# Fitting a helical minibinder to a TetR-type protein

A surface that mixes aromatic rings with charged side chains poses an awkward chemical problem. A binder must cover the greasy parts while leaving nearby polar groups with water or a suitable partner. Here that surface belongs to an HTH tetR-type domain-containing protein from Gammaproteobacteria, and it presents tyrosine, phenylalanine and methionine among lysines and histidines.

Target sequence: MRKPKITRDELLVRCSNTFRKYGFHGTTMDMLASACDLTKATFYHHYSNKEELMKDVLLWTHEKIKHNLFSIAYDEKLEPNIRLELMGKKSKKLFQEDSIGCLMGVVAIDAAYTKADLMGPIRDFLDDWALALSHVFAIKFGEIEAKQIARQLVAEYEGAILMARIYNDATMIEKVTEKALMKLNAVAA

The starting binder has 65 residues and two helices: SIYREIIAEIEAMMDEVKDAIQAIEASGDDSDDAKQRVEDLADINFKLDTLKDTVERLLAAEEAQ

Structure prediction before any mutation:
């Protein structure tokens, strides 16, 4: 009896979650096939090697988050503080579910020495996030200062996501957003 | 580096496994035996991928020296 067909999105979500739990080097193709409820033969026809799969998972994840999170920064119908608040809520939802962390952060820590090819997509993701946040802060701060604030904020989010995973406490992500809102809402010097 | 040579050999073996799977599937043989052979070849491919990952980590450690 044939198993129900898995969609590409469902396959990539299950693979992403497995990589988030075990890292790039700690995950095998056997584990990925099992996570998708597929035979090895069926999974092989989707992907025959882990590096090709990881590249697609990283690119797919970036596009999903760009569409669902980064795009909020550019919604001109919303005031900047509302954009930041919504982005913060969405970040918590996207990265704290089951407390298994940010795929980009996990892969960067696990594979930076061994898979330099994977660092480019991760850097592109982090740069896009910083660019989106800088657009929000540029309304109040100059372009150079907004970029500095945004880069620091991405670092704070990645750190908070790691801490939320370690302590099983998603409010650590919320506190980053609360701090960023105070900075955006403060009276300019 | 010997690790780069080993990685290239593993990749060549994975290509051979790919060709073997394609040949079985192109034959139109959908017997249980043929399906089991494809499953076993996919398993071999996954083990080769794991071995490649191990050797790549050794290469990275060597290059960090």
């Amino acid at each position: 009896m044939r198993k129900p067909k898995i969609t590409r999105d469902e396959l990539l979500v299950r693979c992403s979650n497995t990589f988030r739990k075990y890292g790039f080097h700690g995950t095998t193709m056997d584990m990925l096939a099992s996570a998708c409820d597929l035979t090895k033969a069926t999974f092989y026809h989707h992907y025959s090697n882990k590096e090709e799969l990881m590249k697609d998972v990283l690119l797919w994840t970036h596009e999903k988050i760009k569409h669902n999170l980064f795009s909020i920064a550019y919604d001109e119908k919303l005031e900047p503080n509302i954009r930041l608040e919504l982005m913060g809520k969405k970040s918590k939802k996207l990265f704290q579910e089951d407390s298994i962390g940010c795929l980009m952060g996990v892969v960067a820590i696990d594979a930076a020495y061994t898979k330099a090819d994977l660092m480019g997509p991760i850097r592109d993701f982090l740069d896009d996030w910083a660019l989106a946040l800088s657009h929000v802060f540029a309304i109040k701060f100059g372009e150079i200062e907004a970029k500095q604030i945004a880069r620091q904020l991405v670092a704070e989010y990645e750190g908070a996501i790691l801490m939320a995973r370690i302590y099983n406490d998603a409010t650590m992500i919320e506190k980053v957003t609360e701090k960023a809102l105070m900075k955006l809402n403060a009276v300019a010097a | 580096s010997i690790y780069r040579e080993i990685i290239a050999e593993i990749e060549a073996m994975m290509d051979e496994v790919k060709d073997a799977i394609q040949a079985i599937e192109a034959s139109g043989d959908d017997s249980d035996d043929a399906k089991q052979r494809v499953e076993d070849l996919a398993d071999i491919n996954f083990k080769l991928d794991t071995l490649k990952d191990t050797v790549e980590r050794l290469l990275a450690a060597e290059e960090a020296q």

All structures here are computed, and each gain or loss in binding reflects how a structure prediction model rates the interface, with nothing measured. Each mutant is built on the best design so far and compared with it. Changes always refer to the binder.

## Mutant 1: A42V

Problem: Determine whether predicted binding rises after A42V.

Solution: No, it falls, and the change is dropped. Ala42, in helix 2, sits against the target's Lys40 and Tyr44. Valine also reaches the target's Ala41, but the binder's Glu39 loses its contacts, including hydrogen bonds to the backbone of target Lys40 and Ala41. The branched side chain probably crowds a close fit.

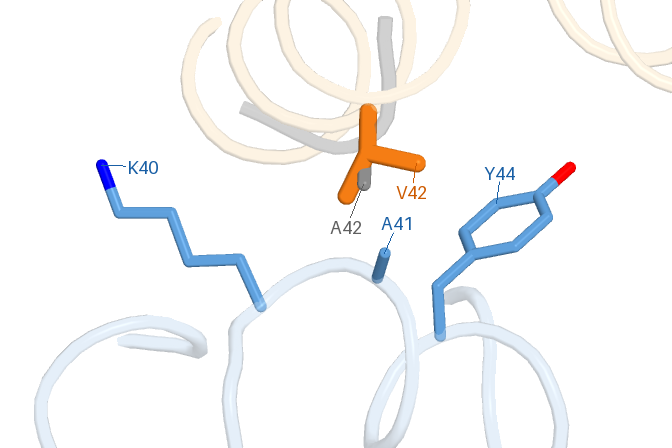
A42V beside target Lys40, Ala41 and Tyr44, with the old side chain gray, the new one orange and target residues blue. Each close-up shows one of several predicted models, with close polar atoms joined by dashes; the text counts only contacts that most of the models share.

## Mutant 2: E39W, D49E, E56H

Problem: Could E39W, D49E and E56H together weaken the modelled interaction?

Solution: Yes, they likely weaken it greatly. In helix 2, Glu39 and Asp49 originally accept hydrogen bonds from the target's backbone, while Glu56 pairs with target Lys115. The mutant cannot be placed reliably on the target. Losing two carboxylates may matter, but no change can be blamed individually.

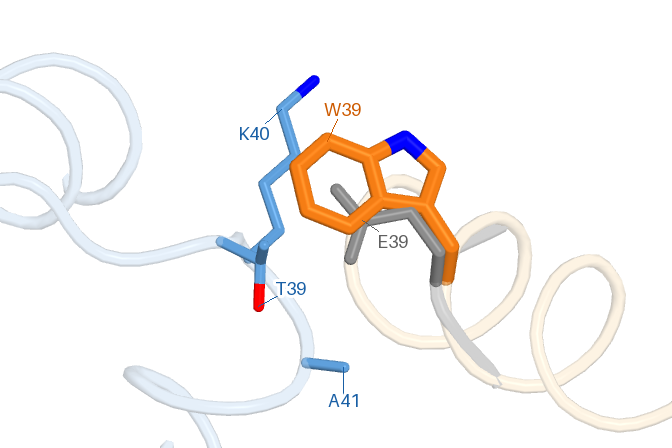
E39W near target Thr39, Lys40 and Ala41, with the mutant laid onto the earlier design's pose.

## Mutant 3: R57W

Problem: Classify the predicted effect of R57W on affinity: enhancing, neutral or detrimental?

Solution: Strongly detrimental. Arg57, late in helix 2, lies against the target's His25 and Thr114. With tryptophan, no dependable binding arrangement emerges. A broad, rigid ring may not fit where a flexible chain does.

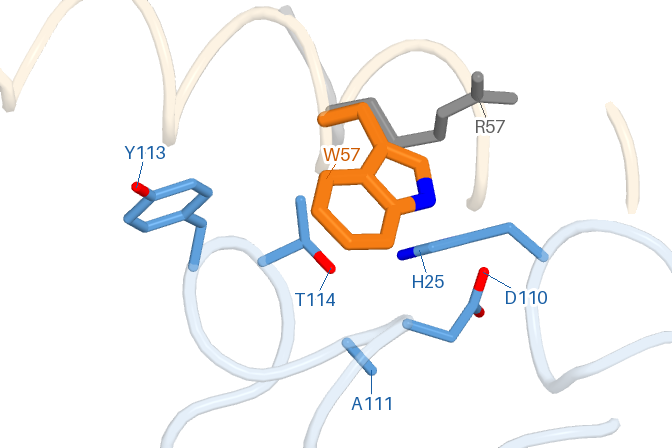
R57W near target His25, Tyr113 and Thr114, with the mutant laid onto the earlier design's pose.

## Mutant 4: D43Q

Problem: Assess whether D43Q damages predicted binding.

Solution: It does, severely. Asp43, in helix 2, forms a salt bridge with the target's Lys40, although it also lies near the target's negative Asp30. Glutamine removes the charge, and the binder's placement becomes uncertain. The attraction to lysine seems to outweigh the repulsion.

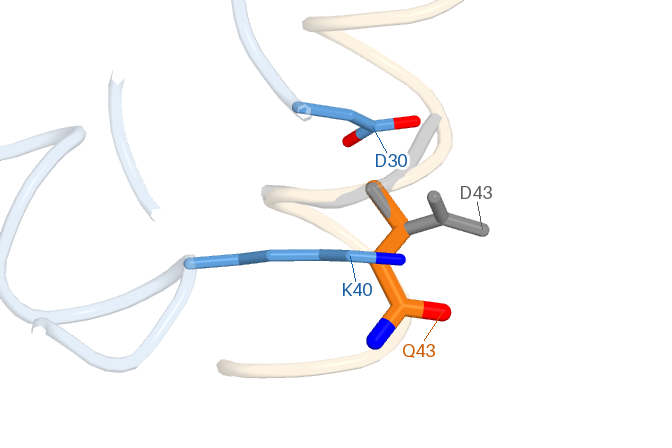
D43Q near target Asp30 and Lys40, with the mutant laid onto the earlier design's pose.

## Mutant 5: E25D, N45F, R57Q

Problem: Which direction does computed binding move with E25D, N45F and R57Q?

Solution: Upward, so all three are carried forward. In helix 1, Asp25 keeps the hydrogen bond that glutamate makes to the target's His45. In helix 2, Phe45 gives up asparagine's hydrogen bond to the backbone of target Ser48 and rests against that residue and Tyr44. Gln57 retains target His25 but lets go of Thr114.

Elsewhere, the binder's Val38 meets target Ala41 and its Phe46 reaches target Asp30, while its Asp49 loses its hold on target Asn49 and the Lys50 backbone. An aromatic ring beside the target's tyrosine is a plausible benefit, but the credit belongs to the set.

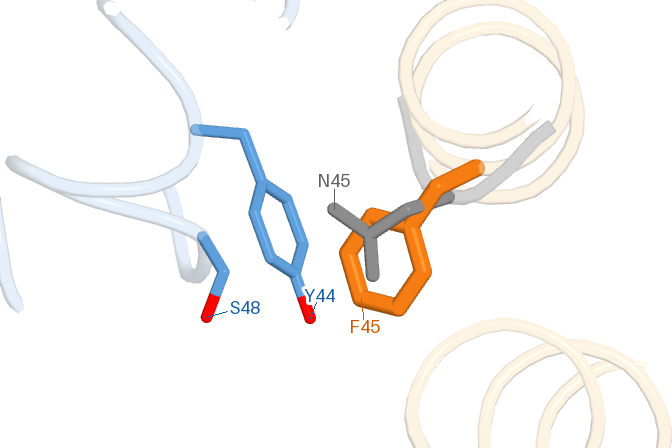
N45F beside target Tyr44 and Ser48.

## Mutant 6: Y3F, A20E, D32E

Problem: Before I order Y3F, A20E and D32E together, are they expected to hurt binding?

Solution: No, the set is essentially neutral, and it is not kept. Positions 3 and 20 in helix 1 and position 32 in helix 2 make no lasting contact with the target, before or after, which fits the flat result.

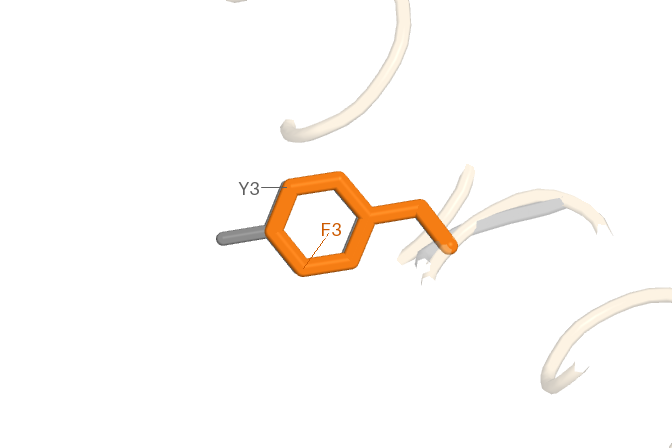
Y3F, with no target residue close enough to draw.

## Mutant 7: V38L, F45Y, F46L

Problem: Determine whether modelled binding rises after V38L, F45Y and F46L.

Solution: No, it falls sharply. In helix 2, Val38 and Phe45 cover the target's Ala41, Tyr44 and Ser48, while Phe46 nestles among its Met29, Asp30, Lys40, Phe43 and Tyr44. The mutant docks differently: Leu38 is out of contact, Tyr45 meets target Leu86, and Leu46 lies by target Lys89, Lys90 and Lys93. Losing the central ring at 46 is a plausible cause, though it is not tested alone.

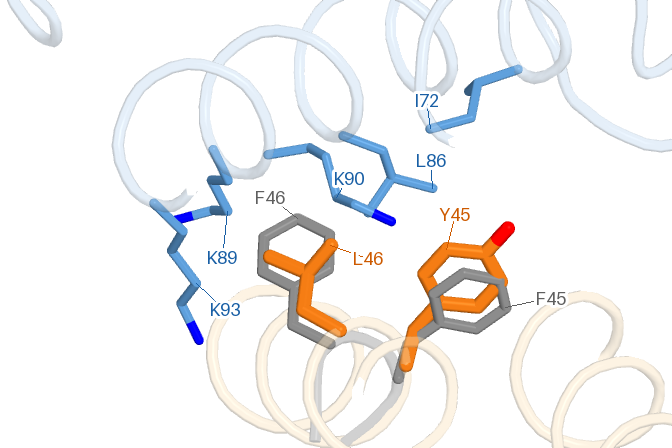
F46L and F45Y near target Leu86, Lys89, Lys90 and Lys93, with the old binder laid onto the new pose.

## Mutant 8: A42S, D49E, D53L

Problem: Could A42S, D49E and D53L weaken the predicted interaction?

Solution: Yes, they likely do. Beforehand, Ala42 touches the target's Lys40 and Tyr44, Asp49 brushes its Met29 and Lys50, and Asp53 bonds to its His25 and Lys50. Helix 2 now docks elsewhere, with Ser42 by target Lys89, Glu49 paired with Lys90 and Leu53 grazing His67. Leucine cannot replace aspartate's polar bonds, which may contribute to the move.

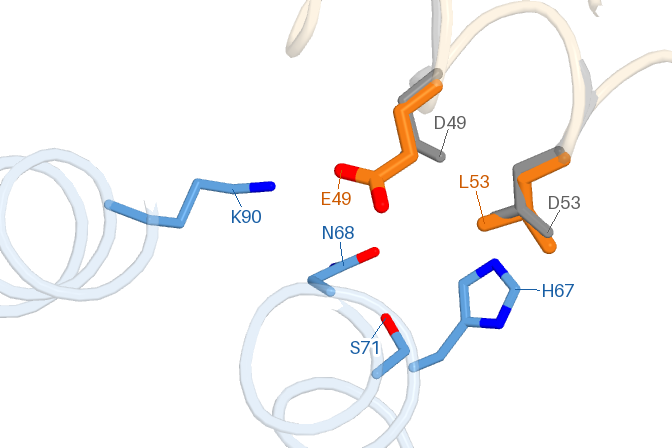
D53L and D49E near target His67 and Lys90, with the old binder laid onto the new pose.

## Mutant 9: Q57H

Problem: Classify Q57H by its computed effect on affinity: enhancing, neutral or detrimental?

Solution: Detrimental. Gln57 rests against the target's His25, whereas histidine holds no consistent contact. Together with the tryptophan result, this suggests that position 57 suits a flexible chain better than a ring.

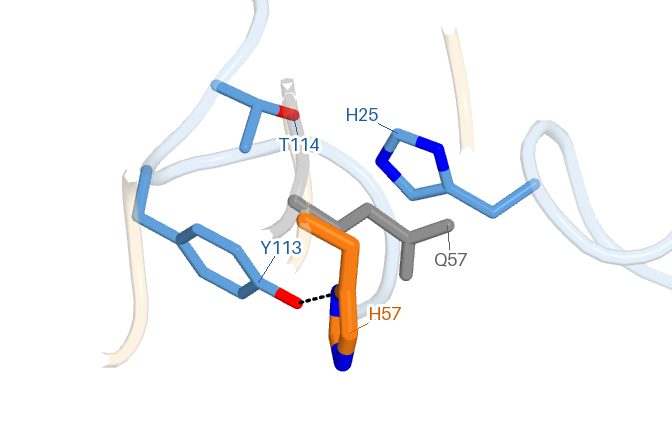
Q57H near target His25, Tyr113 and Thr114.

## Mutant 10: T54V

Problem: Assess whether T54V damages modelled binding.

Solution: It doesn't; binding improves, and Val54 joins the best design so far. Neither side chain at this helix 2 position stays in touch with the target, so contacts do not explain the gain. Replacing a hydroxyl with a methyl might help the binder's own packing.

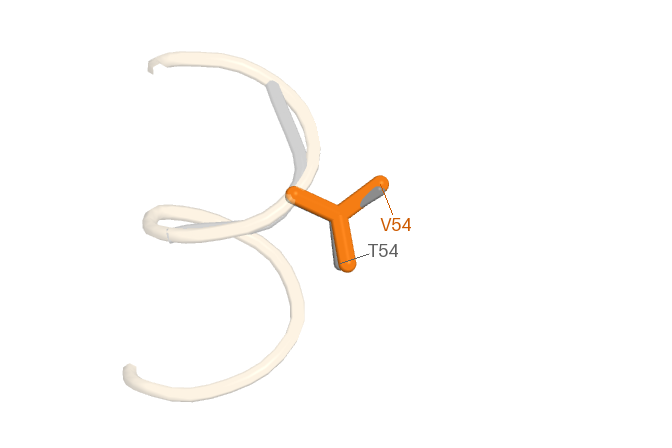
T54V, with no target residue near enough to show.

## Mutant 11: D15E

Problem: Which direction does predicted binding move with D15E?

Solution: Nowhere; it stays about flat, and Asp15 remains. This helix 1 position engages the target with neither acid, and the extra methylene leaves the charge unchanged.

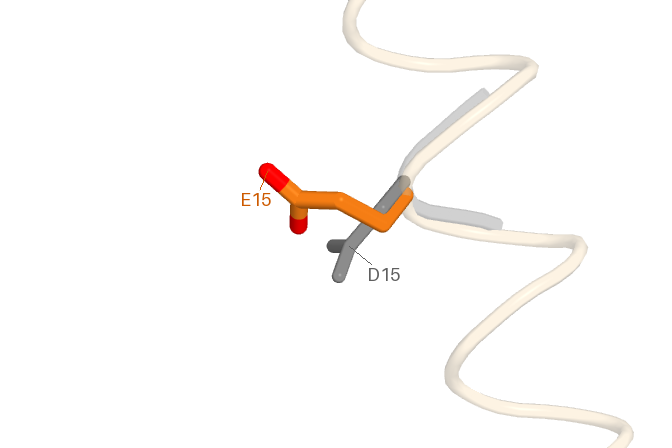
D15E, with no target residue within drawing range.

## Mutant 12: E39R, F46I, E56Y

Problem: Before E39R, F46I and E56Y go on the order sheet, do they hurt computed binding?

Solution: Yes, badly, and no credible docking remains. Three helix 2 features change at once. Arginine reverses the charge of Glu39 beside the target's Lys40, isoleucine removes the Phe46 ring from the patch around target Phe43, and tyrosine cannot make the salt bridge of Glu56 to target Lys115. Any of these could contribute.

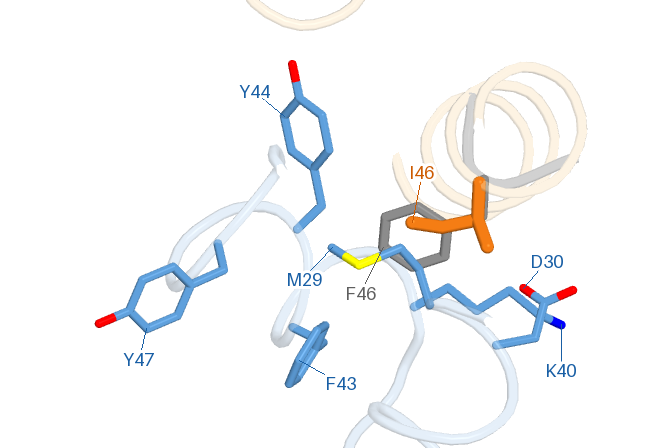
F46I among target Met29, Lys40, Phe43 and Tyr44, with the mutant laid onto the earlier design's pose.

## Mutant 13: D25Q

Problem: Determine whether predicted binding rises after D25Q.

Solution: No, it drops steeply. Asp25 touches and hydrogen-bonds to the target's His45, but glutamine loses that contact. The original glutamate is as long as glutamine and does make the bond, so the missing carboxylate is a likelier cause than length.

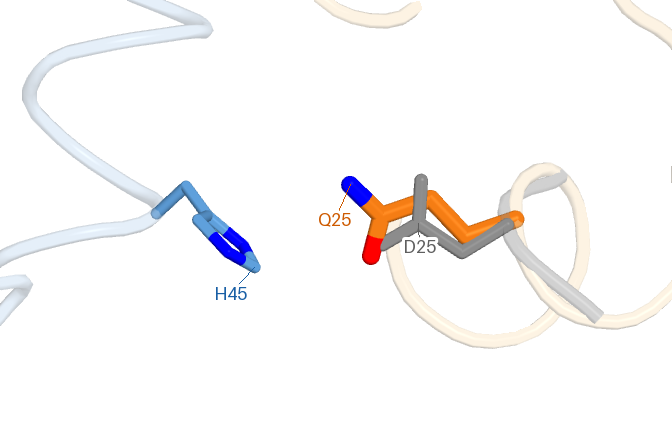
D25Q near target His45.

## Mutant 14: D49L

Problem: Could D49L weaken the modelled interaction?

Solution: Yes, it likely weakens it. Asp49 only skims the target's Met29 and Lys50, while leucine settles against Met29. That hydrophobic contact brings no net benefit, perhaps because a negative charge near the lysine is worth more.

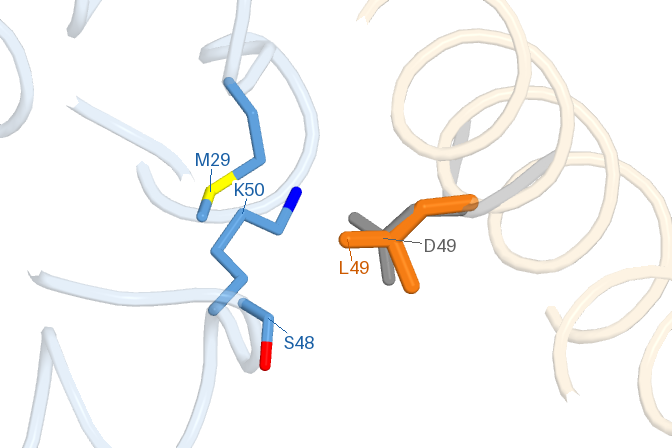
D49L near target Met29, Ser48 and Lys50.

## Mutant 15: I21E

Problem: Is I21E predicted to be enhancing, neutral or detrimental for affinity?

Solution: Highly detrimental. Ile21, in helix 1, leans on the target's Tyr44. With glutamate, the complex has no trustworthy geometry. A carboxylate is costly to strip of water and is probably a poor partner for this ring.

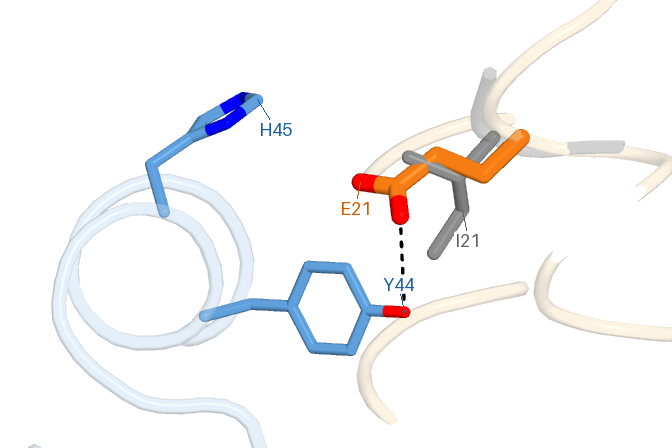
I21E near target Tyr44 and His45, with the mutant laid onto the earlier design's pose.

## Mutant 16: D53Q

Problem: Assess whether D53Q damages computed binding.

Solution: It does; binding suffers. Asp53 hydrogen-bonds to the target's His25 and forms a salt bridge with its Lys50. Glutamine touches and hydrogen-bonds to Lys50 but loses His25 and the charge pairing. The binder's Asp49 and Glu56 also end up near the target's negative Glu51. A neutral amide appears to do only part of the acid's job.

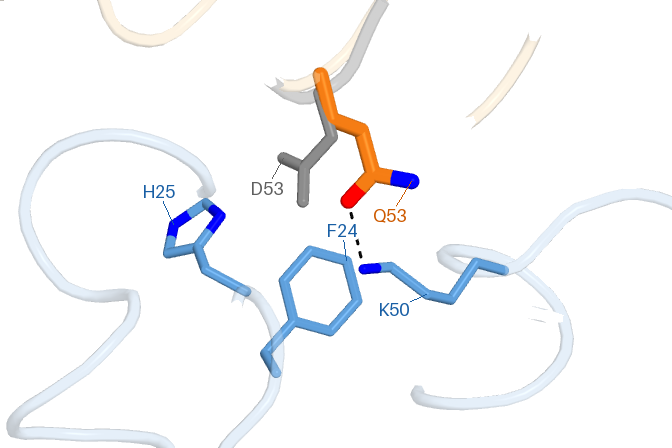
D53Q near target Phe24, His25 and Lys50.

## Mutant 17: Y3F

Problem: Which direction does modelled binding move with Y3F alone?

Solution: Upward, and Phe3 is carried forward. Removing this hydroxyl near the start of helix 1 creates no target contact, so the interface offers no explanation. The same change appears in neutral mutant 6, but with two companions and without Val54, so its effect may depend on context.

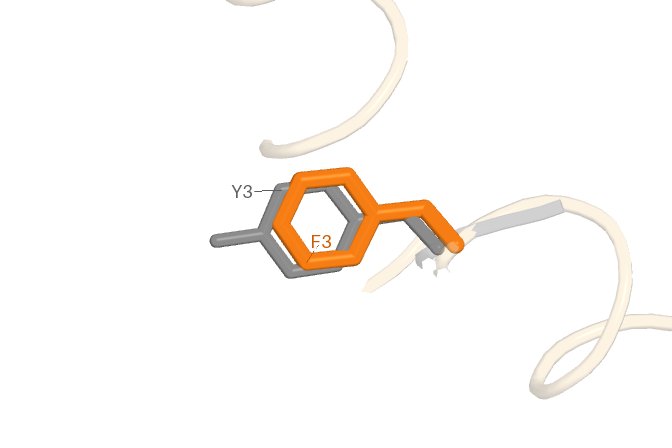
Y3F, shown without target residues because none lies close enough.

## Mutant 18: E39S

Problem: Before I order E39S, tell me: is it expected to hurt binding?

Solution: Yes, binding suffers. Glu39 lies against the target's Lys40 and accepts hydrogen bonds from the backbone of that residue and Ala41. With serine the binder docks differently, and position 39 merely grazes target Lys89. The short, neutral side chain probably cannot anchor the original arrangement.

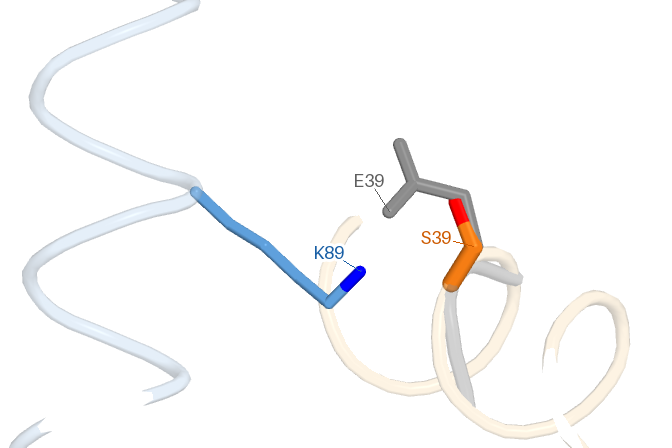
E39S near target Lys89, with the old binder laid onto the new pose.

## What this target wants from a binder

The best design overall is mutant 17, which carries Y3F, E25D, N45F, T54V and R57Q. Its predicted binding is far better than that of the start, and its interface is modelled with confidence.

Final sequence: SIFREIIAEIEAMMDEVKDAIQAIDASGDDSDDAKQRVEDLADIFFKLDTLKDVVEQLLAAEEAQ

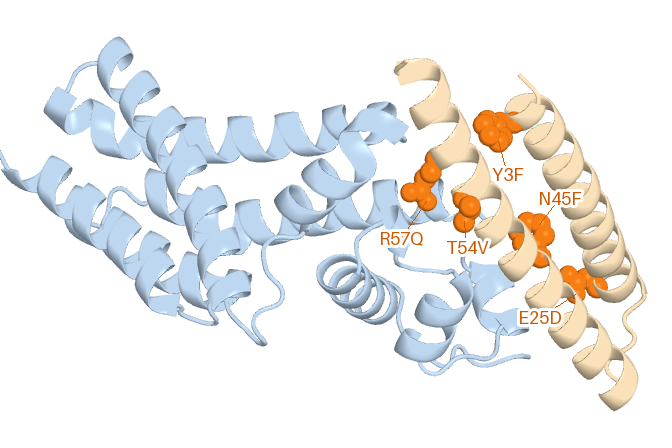
The final complex, with the target pale blue, the binder pale orange and side chains that differ from the start as orange spheres.

The predictions favor a nonpolar center around the target's Tyr44, built from the binder's Ile21, a small Ala42, and the rings of Phe45 and Phe46. Phe46 also reaches target Met29 and Phe43, although neither ring is tested alone. At the edges, the binder's Val38 covers target Ala41 and its Ala60 touches target Thr114.

Around this center, they favor acids: Asp25 for the target's His45, Glu39 for the backbone of its Lys40 and Ala41, Asp43 for its Lys40, Asp53 for its His25 and Lys50, and aspartate over leucine at 49. The binder's Glu56 and Lys47 add salt bridges to target Lys115 and Asp30, with their individual worth untested. Position 57 seems to want a flexible polar chain beside target His25. Phe3 and Val54 are favored without contacting the target.

The predictions argue against neutralizing the acids at 25, 39, 43, 49 or 53, putting a charge at 21, adding bulk at 42, or placing a ring at 57.